Mutating a minibinder against a 2OG-Fe(II) oxygenase superfamily protein

The target is a 2OG-Fe(II) oxygenase superfamily protein from Bacteroidota.

Target sequence: MDLGLSCEAAYYPDFISKEESTAIFKHLIQNFDLTNRSVKLANGVSHPVNFGKVMFMDQNLFDENKLPSHIWGNIAVWSKEMQAVKEKIELFTGHQFQVCVCIYYPDGNSGVDFHSDFVAFGNTSYIPSLSLGEAREFVLRNKMDGQKTSIELGDGSLVIMGYNCQELYEHALPENPKYKNARINLTFRKFGA

Starting binder sequence: MTGKEMIKEFDENSKFYESLYDELDKRYKNTDDEELREILEEQMEEVLERAAKLYVDFTKFFH

Backbone model:
Amino acid sequence: MDLGLSCEAAYYPDFISKEESTAIFKHLIQNFDLTNRSVKLANGVSHPVNFGKVMFMDQNLFDENKLPSHIWGNIAVWSKEMQAVKEKIELFTGHQFQVCVCIYYPDGNSGVDFHSDFVAFGNTSYIPSLSLGEAREFVLRNKMDGQKTSIELGDGSLVIMGYNCQELYEHALPENPKYKNARINLTFRKFGA
Amino acid sequence: MTGKEMIKEFDENSKFYESLYDELDKRYKNTDDEELREILEEQMEEVLERAAKLYVDFTKFFH
């Protein structure tokens, strides 16, 4: 469903089934360090933060240390389950992705203020995001006039921020204590050009 | 600011906070003065909070 913005943006509720979403959520929690929400200094001392994070990537990127962990945090090669999710999104969109930024929000006291995604390691022209767990408010703000568009990103839904979205809009996941349960966001990114 | 510049700035500032923490920890371990130990503990916690904020601010561009 087109979101009717000044950029390419679309929302697909029920992109995966609840059963698939639950299975992926459990897989991620059980096999990756998402609930240890901390930043760790080189000396091993850590400090809490309000979200968990893992970077999934292609084997060659991992082997060549293209996204070093001292910059990007926890890194991993695609698991079987994450590879299947990536392939489903690639088939649906016709795009190829080499990286997934996995963010764990424990409840509504965790979120992110308005921003646009940076190129850093790859272009930002086409960014699909898969939501797992509790539905959360997601807000897109037009950089020119400040007009806001709000959508609830449901369990198993896909939001696509396509061409011109990062140039013309900022996005946020506002904190709100009404949200009591966890959400995982899977943002698929291109590496390179 | 480019993504490359942001990564460099994060890396440099992160290393600065790690170095500062290590110096405070060294002083902490080398004193028996309980009053000084309390001050150093507070300073070490503040450095960790700043390092955590740096990480949070950097990471938001990939949420």

All structures and binding changes here reflect a computed prediction of each variant's interface, and none is measured.

The first step pairs Ala52Ser with Phe58Tyr in the binder's second helix, and the prediction flags a possible loss of affinity. In the starting design, Ala52 rests against target His47, and Phe58 against target Ile71 and Trp72. Each mutation adds a hydroxyl that may be costly to bury, but the variant has no reliable bound structure to check this against.

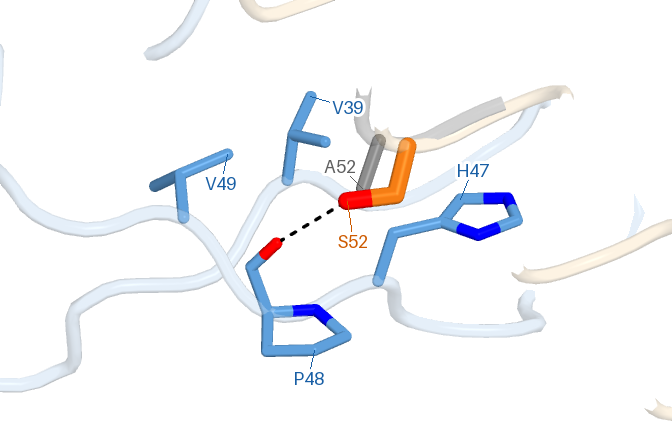
Ala52Ser beside target Val39, His47 and Val49, with the old side chain gray, the new one orange and target residues blue. Dashes in these pictures mark polar contacts in a single prediction; only those that persist from model to model count as bonds in the text.

Step two combines Glu45Gln and Thr59Leu, and predicted engagement is reduced relative to the incumbent, the best design so far. On the second helix, Glu45 hydrogen-bonds to target His47, while Thr59 lies against target Phe51 and Lys53. The variant cannot be placed with confidence, and either mutation could be responsible.

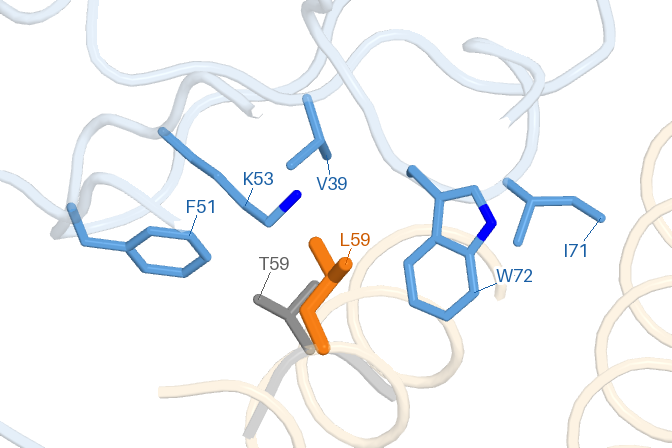
Thr59Leu near target Phe51, Lys53 and Trp72.

With Glu45Asp alone, modelled engagement likely remains steady. Aspartate keeps the charge but is one carbon shorter, and it loses the hydrogen bond to target His47, suggesting that this bond contributes little. The incumbent stays.

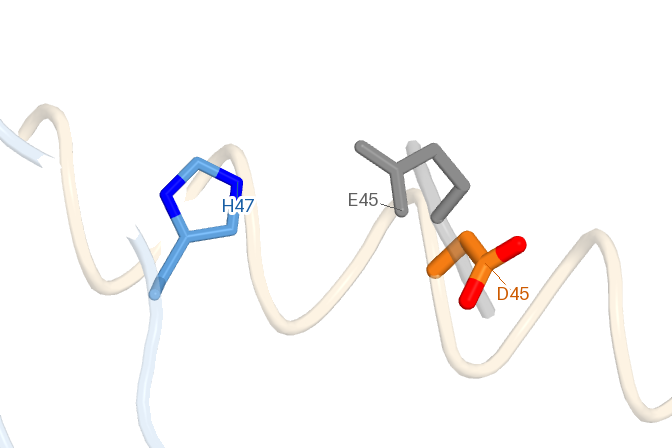
Glu45Asp beside target His47.

Once Leu48Tyr is introduced, binding is expected to decrease. Leu48, on the second helix, nestles among target Leu41, Val45 and His47. A larger, more polar side chain may fit this mostly hydrophobic patch poorly, although the variant's placement is uncertain.

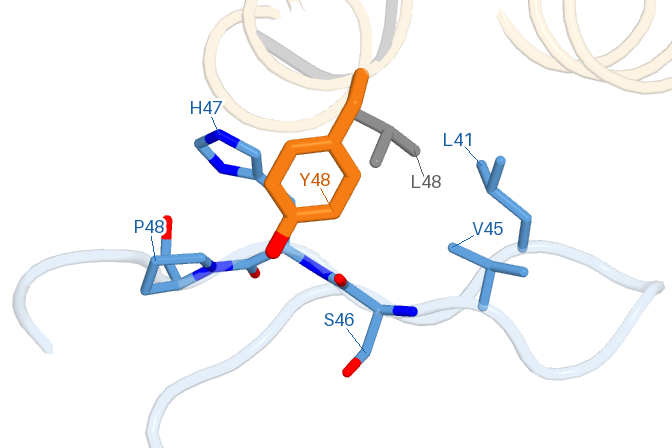
Leu48Tyr, laid onto the earlier design's pose, near target Leu41, Val45 and His47.

For Leu48His with Lys60Asn, predicted affinity declines from the incumbent's. His48 touches the same target residues as leucine. Asn60, late in the second helix, keeps the backbone hydrogen bond to target His115 and adds contact with target Val112. Elsewhere, binder Glu18 gains target Asn43 and binder Glu49 loses target His47. Histidine's polarity may be the cost, but its effect is not isolated.

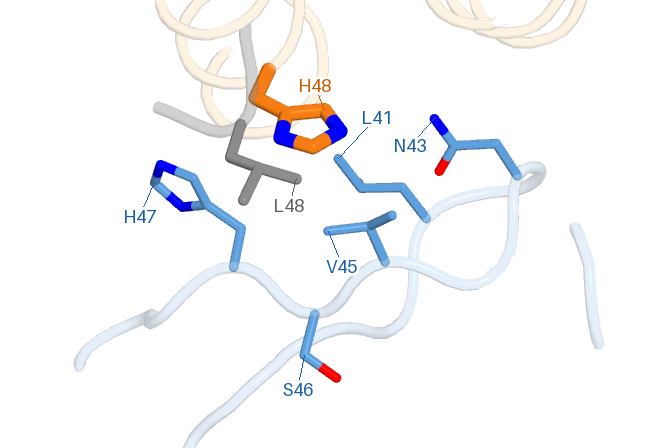
Leu48His among target Leu41, Val45 and His47.

Step six makes Gly3Val and Tyr21Arg in the first helix, and the prediction flags a possible large loss of affinity. Gly3 only grazes target Phe118 and Ala120, while Tyr21 covers target Leu41 and Val45. No dependable complex emerges. Valine may crowd a close approach, or arginine may bring charge to a nonpolar surface.

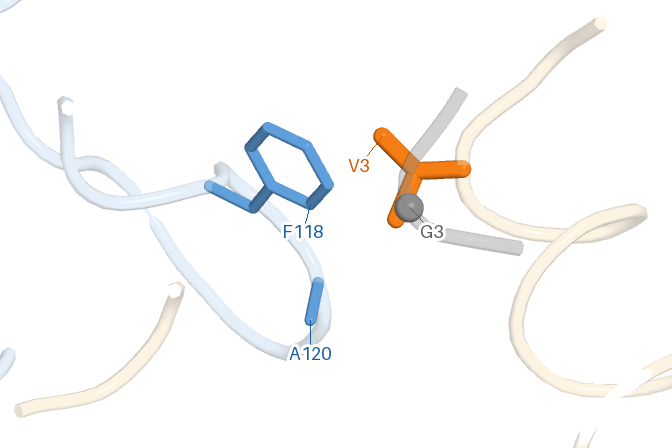
Gly3Val near target Phe118 and Ala120.

The computed effect of Ala52Asp is greatly reduced engagement. Alanine offers target His47 only a methyl group, and the site probably has little tolerance for anything larger and more polar. The aspartate's own contacts are unknown, because the variant finds no convincing position.

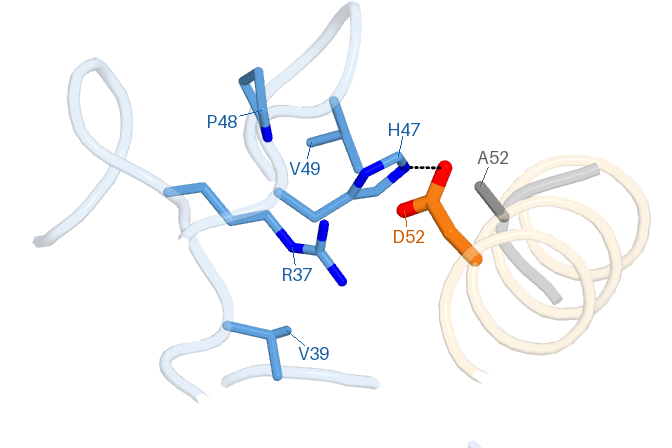
Ala52Asp near target Arg37, Val39 and His47.

With Asp22Asn and Tyr55Gly, modelled engagement likely fades sharply. Asp22, in the first helix, hydrogen-bonds to target Asn43, and Tyr55, in the second, lies across target Val39 and Phe51. Glycine removes that ring and tends to loosen helices. This is a plausible cause, though the mutations come together and the bound structure is uncertain.

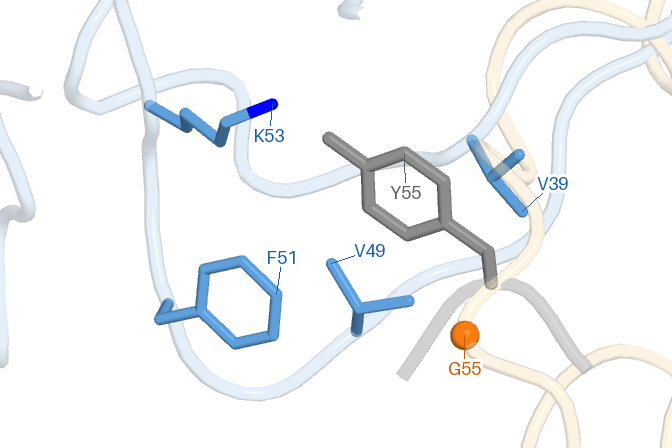
Tyr55Gly, laid onto the earlier design's pose, near target Val39, Val49 and Phe51.

Once Met6Ile and Val56Leu are made, one in each helix, binding is expected to decrease. Ile6 still meets target Phe118, and Leu56 still meets target Val49 and Phe51. However, binder Glu49 loses target His47, and binder Phe61 loses its backbone hydrogen bond with target Phe118. Reshaping hydrophobic side chains may shift how the whole binder sits.

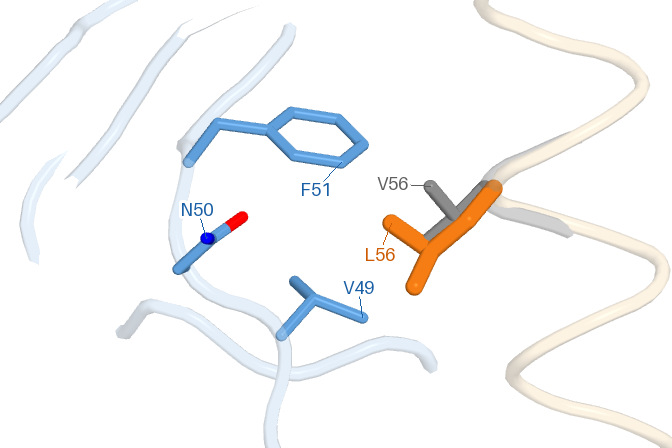
Val56Leu beside target Val49 and Phe51.

For Thr59Asn, predicted affinity improves over the incumbent, which is still the starting design. Asparagine keeps threonine's contacts with target Phe51 and Lys53 and adds a hydrogen bond to the lysine, a natural partner for an amide oxygen. Binder Tyr55 now reaches target Val49, and binder Lys60 touches target Asp113 and bonds to the backbone of target Phe114. These gains apparently outweigh the loss of binder Val56's contact with target Phe51 and binder Phe61's backbone bond with target Phe118. Thr59Asn is carried forward.

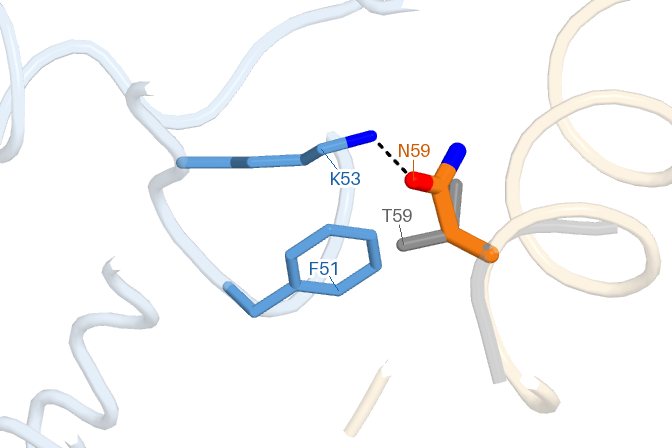
Thr59Asn beside target Phe51 and Lys53.

Step eleven brings Phe61Tyr and His63Gln to the binder's C-terminal end, and the prediction flags a possible affinity gain. Tyr61 keeps a ring against target His115 and Phe118 and restores the backbone bond with Phe118. Like histidine, Gln63 touches target Val112 and hydrogen-bonds to target Tyr105. It trades packing against target Phe51 and Tyr105 for Ile103, and its backbone now bonds to target His115 and His171. The tail may be better anchored, though neither mutation can take sole credit. Both join the incumbent.

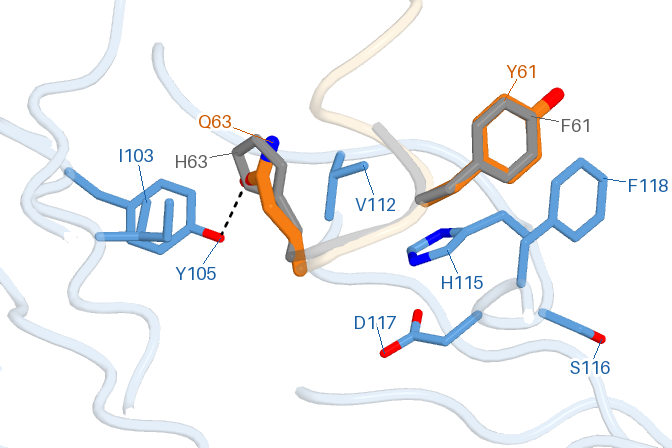
His63Gln and Phe61Tyr among target Ile103, Tyr105, Val112, His115 and Phe118.

The computed effect of Phe10Asn with Ala52Thr is greatly reduced engagement. Phe10, in the first helix, leans on target Ile71, whereas asparagine makes no lasting contact. Thr52 adds a hydrogen bond to target His47, and binder Ala51 meets target Leu41. Yet binder Leu48 loses Leu41, binder Glu49 loses His47, and binder Gly3 loses a backbone bond with target Val119. A new hydrogen bond, it seems, need not repay disturbed packing.

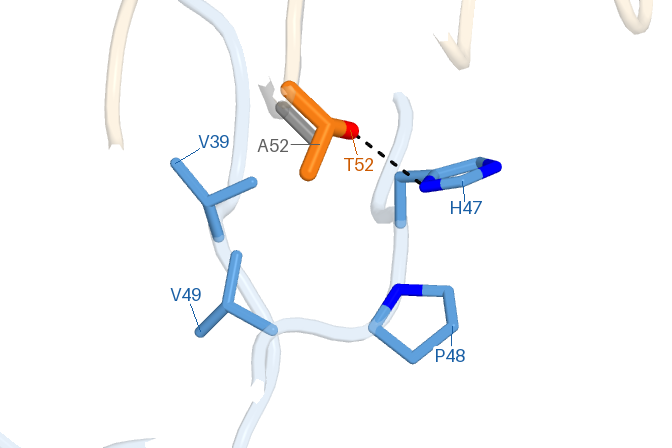
Ala52Thr near target Val39, His47 and Val49.

With Val56Ala and Phe62Met, both in the second helix, modelled engagement likely fades. Ala56 gives up target Val49 and only brushes target Phe51. Met62 keeps target Trp72 but exchanges target Ala120 and Phe121 for Val101 and Phe118, and loses a backbone bond to target Arg189. Binder Tyr61 also loses its backbone bond with Phe118. Both smaller side chains may fill their sites less well.

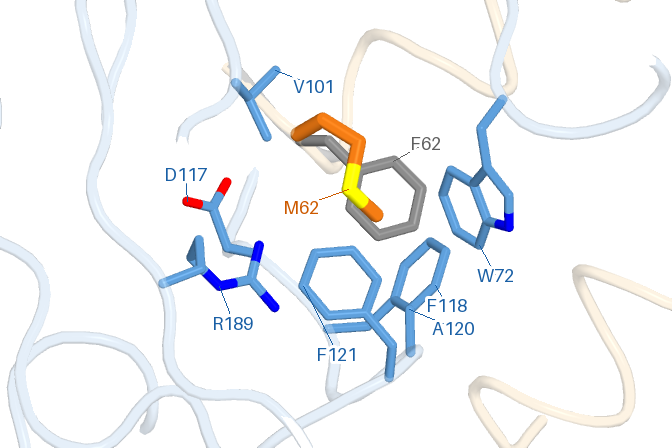
Phe62Met among target Trp72, Val101, Phe118, Phe121 and Arg189.

Once Phe10Tyr and Ser14Met enter the first helix, binding is expected to increase. Tyr10 preserves the ring contact with target Ile71, and Met14 just reaches target Leu41, where serine has no steady partner. Such small changes in contact do not clearly explain the gain. Both mutations are carried forward.

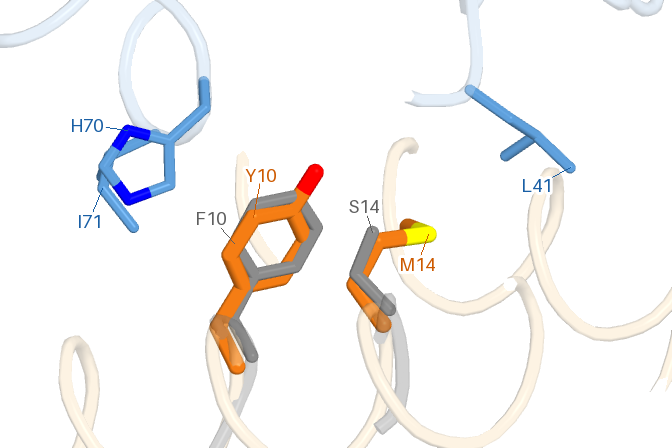
Phe10Tyr and Ser14Met near target Leu41, His70 and Ile71.

For Asp22Tyr with Leu48Gln, predicted affinity declines from the incumbent's. Tyr22 only skims target Asn43, losing aspartate's hydrogen bond. Gln48 retains leucine's neighbors and bonds to the backbone of target Val45, while binder Tyr21 gains target Leu41. The lost bond, or an amide on a hydrophobic patch, may outweigh these additions.

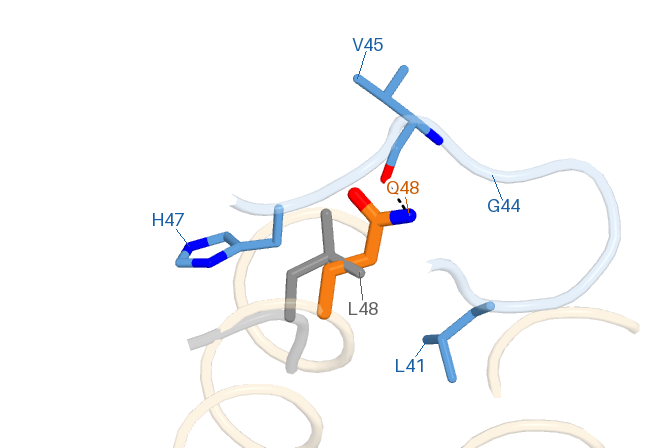
Leu48Gln among target Leu41, Val45 and His47.

Val56Thr is flagged as possibly making no difference to predicted affinity. Valine touches target Val49 and Phe51 in the incumbent, and threonine keeps only Phe51. Its similar size and branched shape may be enough here. The incumbent keeps valine.

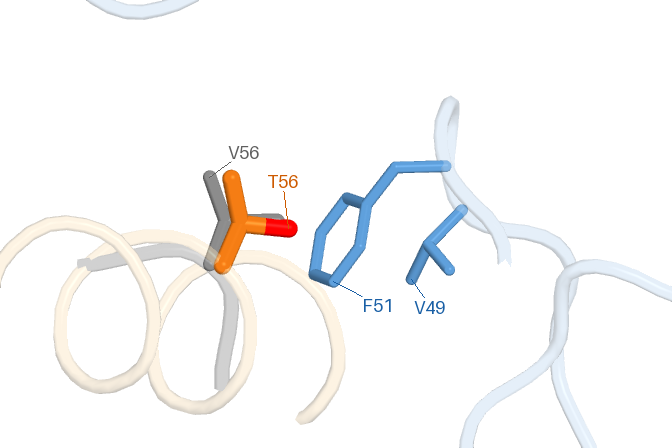
Val56Thr beside target Val49 and Phe51.

The computed effect of Asn59Leu with Lys60Ser is greatly reduced engagement. Leu59 still lies against target Phe51 and Lys53, but its side chain cannot hydrogen-bond. Ser60 keeps only the backbone bond to target His115, losing lysine's packing with target Val112, Asp113 and His115 and its bond to the backbone of target Phe114. Losses at either position could account for the fall.

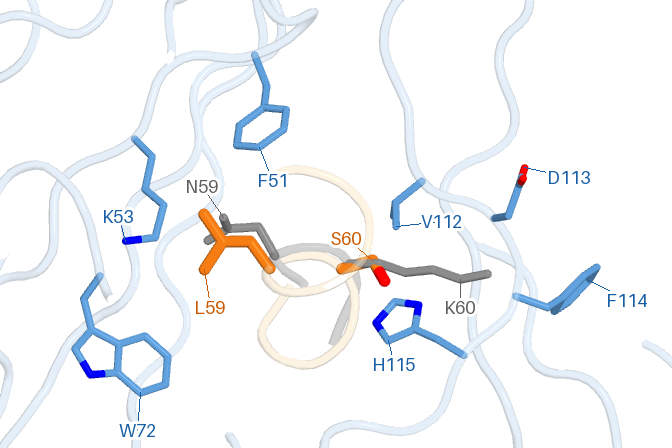
Lys60Ser and Asn59Leu near target Phe51, Lys53, Asp113, Phe114 and His115.

The best design overall carries Phe10Tyr, Ser14Met, Thr59Asn, Phe61Tyr and His63Gln, and is predicted to bind far better than the starting design, through a confidently modelled interface.

Final binder sequence: MTGKEMIKEYDENMKFYESLYDELDKRYKNTDDEELREILEEQMEEVLERAAKLYVDFNKYFQ

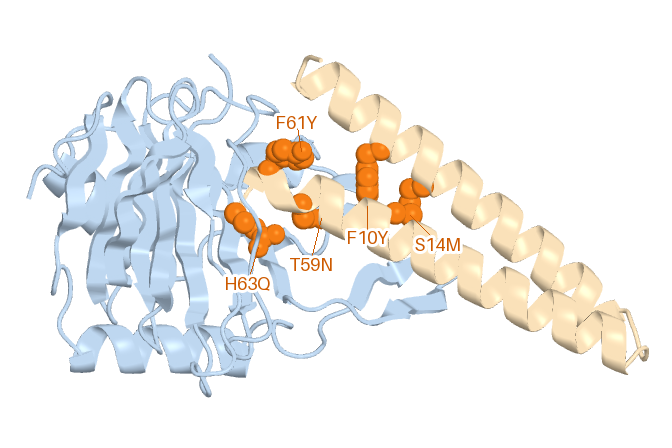
The final complex, with the target pale blue, the binder pale orange and side chains that differ from the start as orange spheres.

The predictions favor a binder that combines hydrophobic packing along its helices with a hydrogen-bonded C-terminal end. On the helices, they favor leucine at position 48 against target Leu41, Val45 and His47, a small alanine at 52, and a compact branched residue at 56. The preferred design keeps aromatic rings at 10 and 58 against target Ile71, at 21 against target Val45, at 55 against target Phe51, and at 62 against target Trp72 and Phe121, although each is varied only alongside another mutation.

Near the C-terminus, asparagine at 59, facing target Lys53, is the one predicted gain traced to a single mutation. A long lysine at 60, tyrosine at 61 and glutamine at 63 complete the network around target Tyr105, His115 and Phe118. Tyr61 and Gln63 are supported only as a pair, as are the binder's Tyr10 and Met14. The predictions disfavor variants that put more polar residues at 48, enlarge 52 with polar groups, remove interface rings, or place leucine at 59.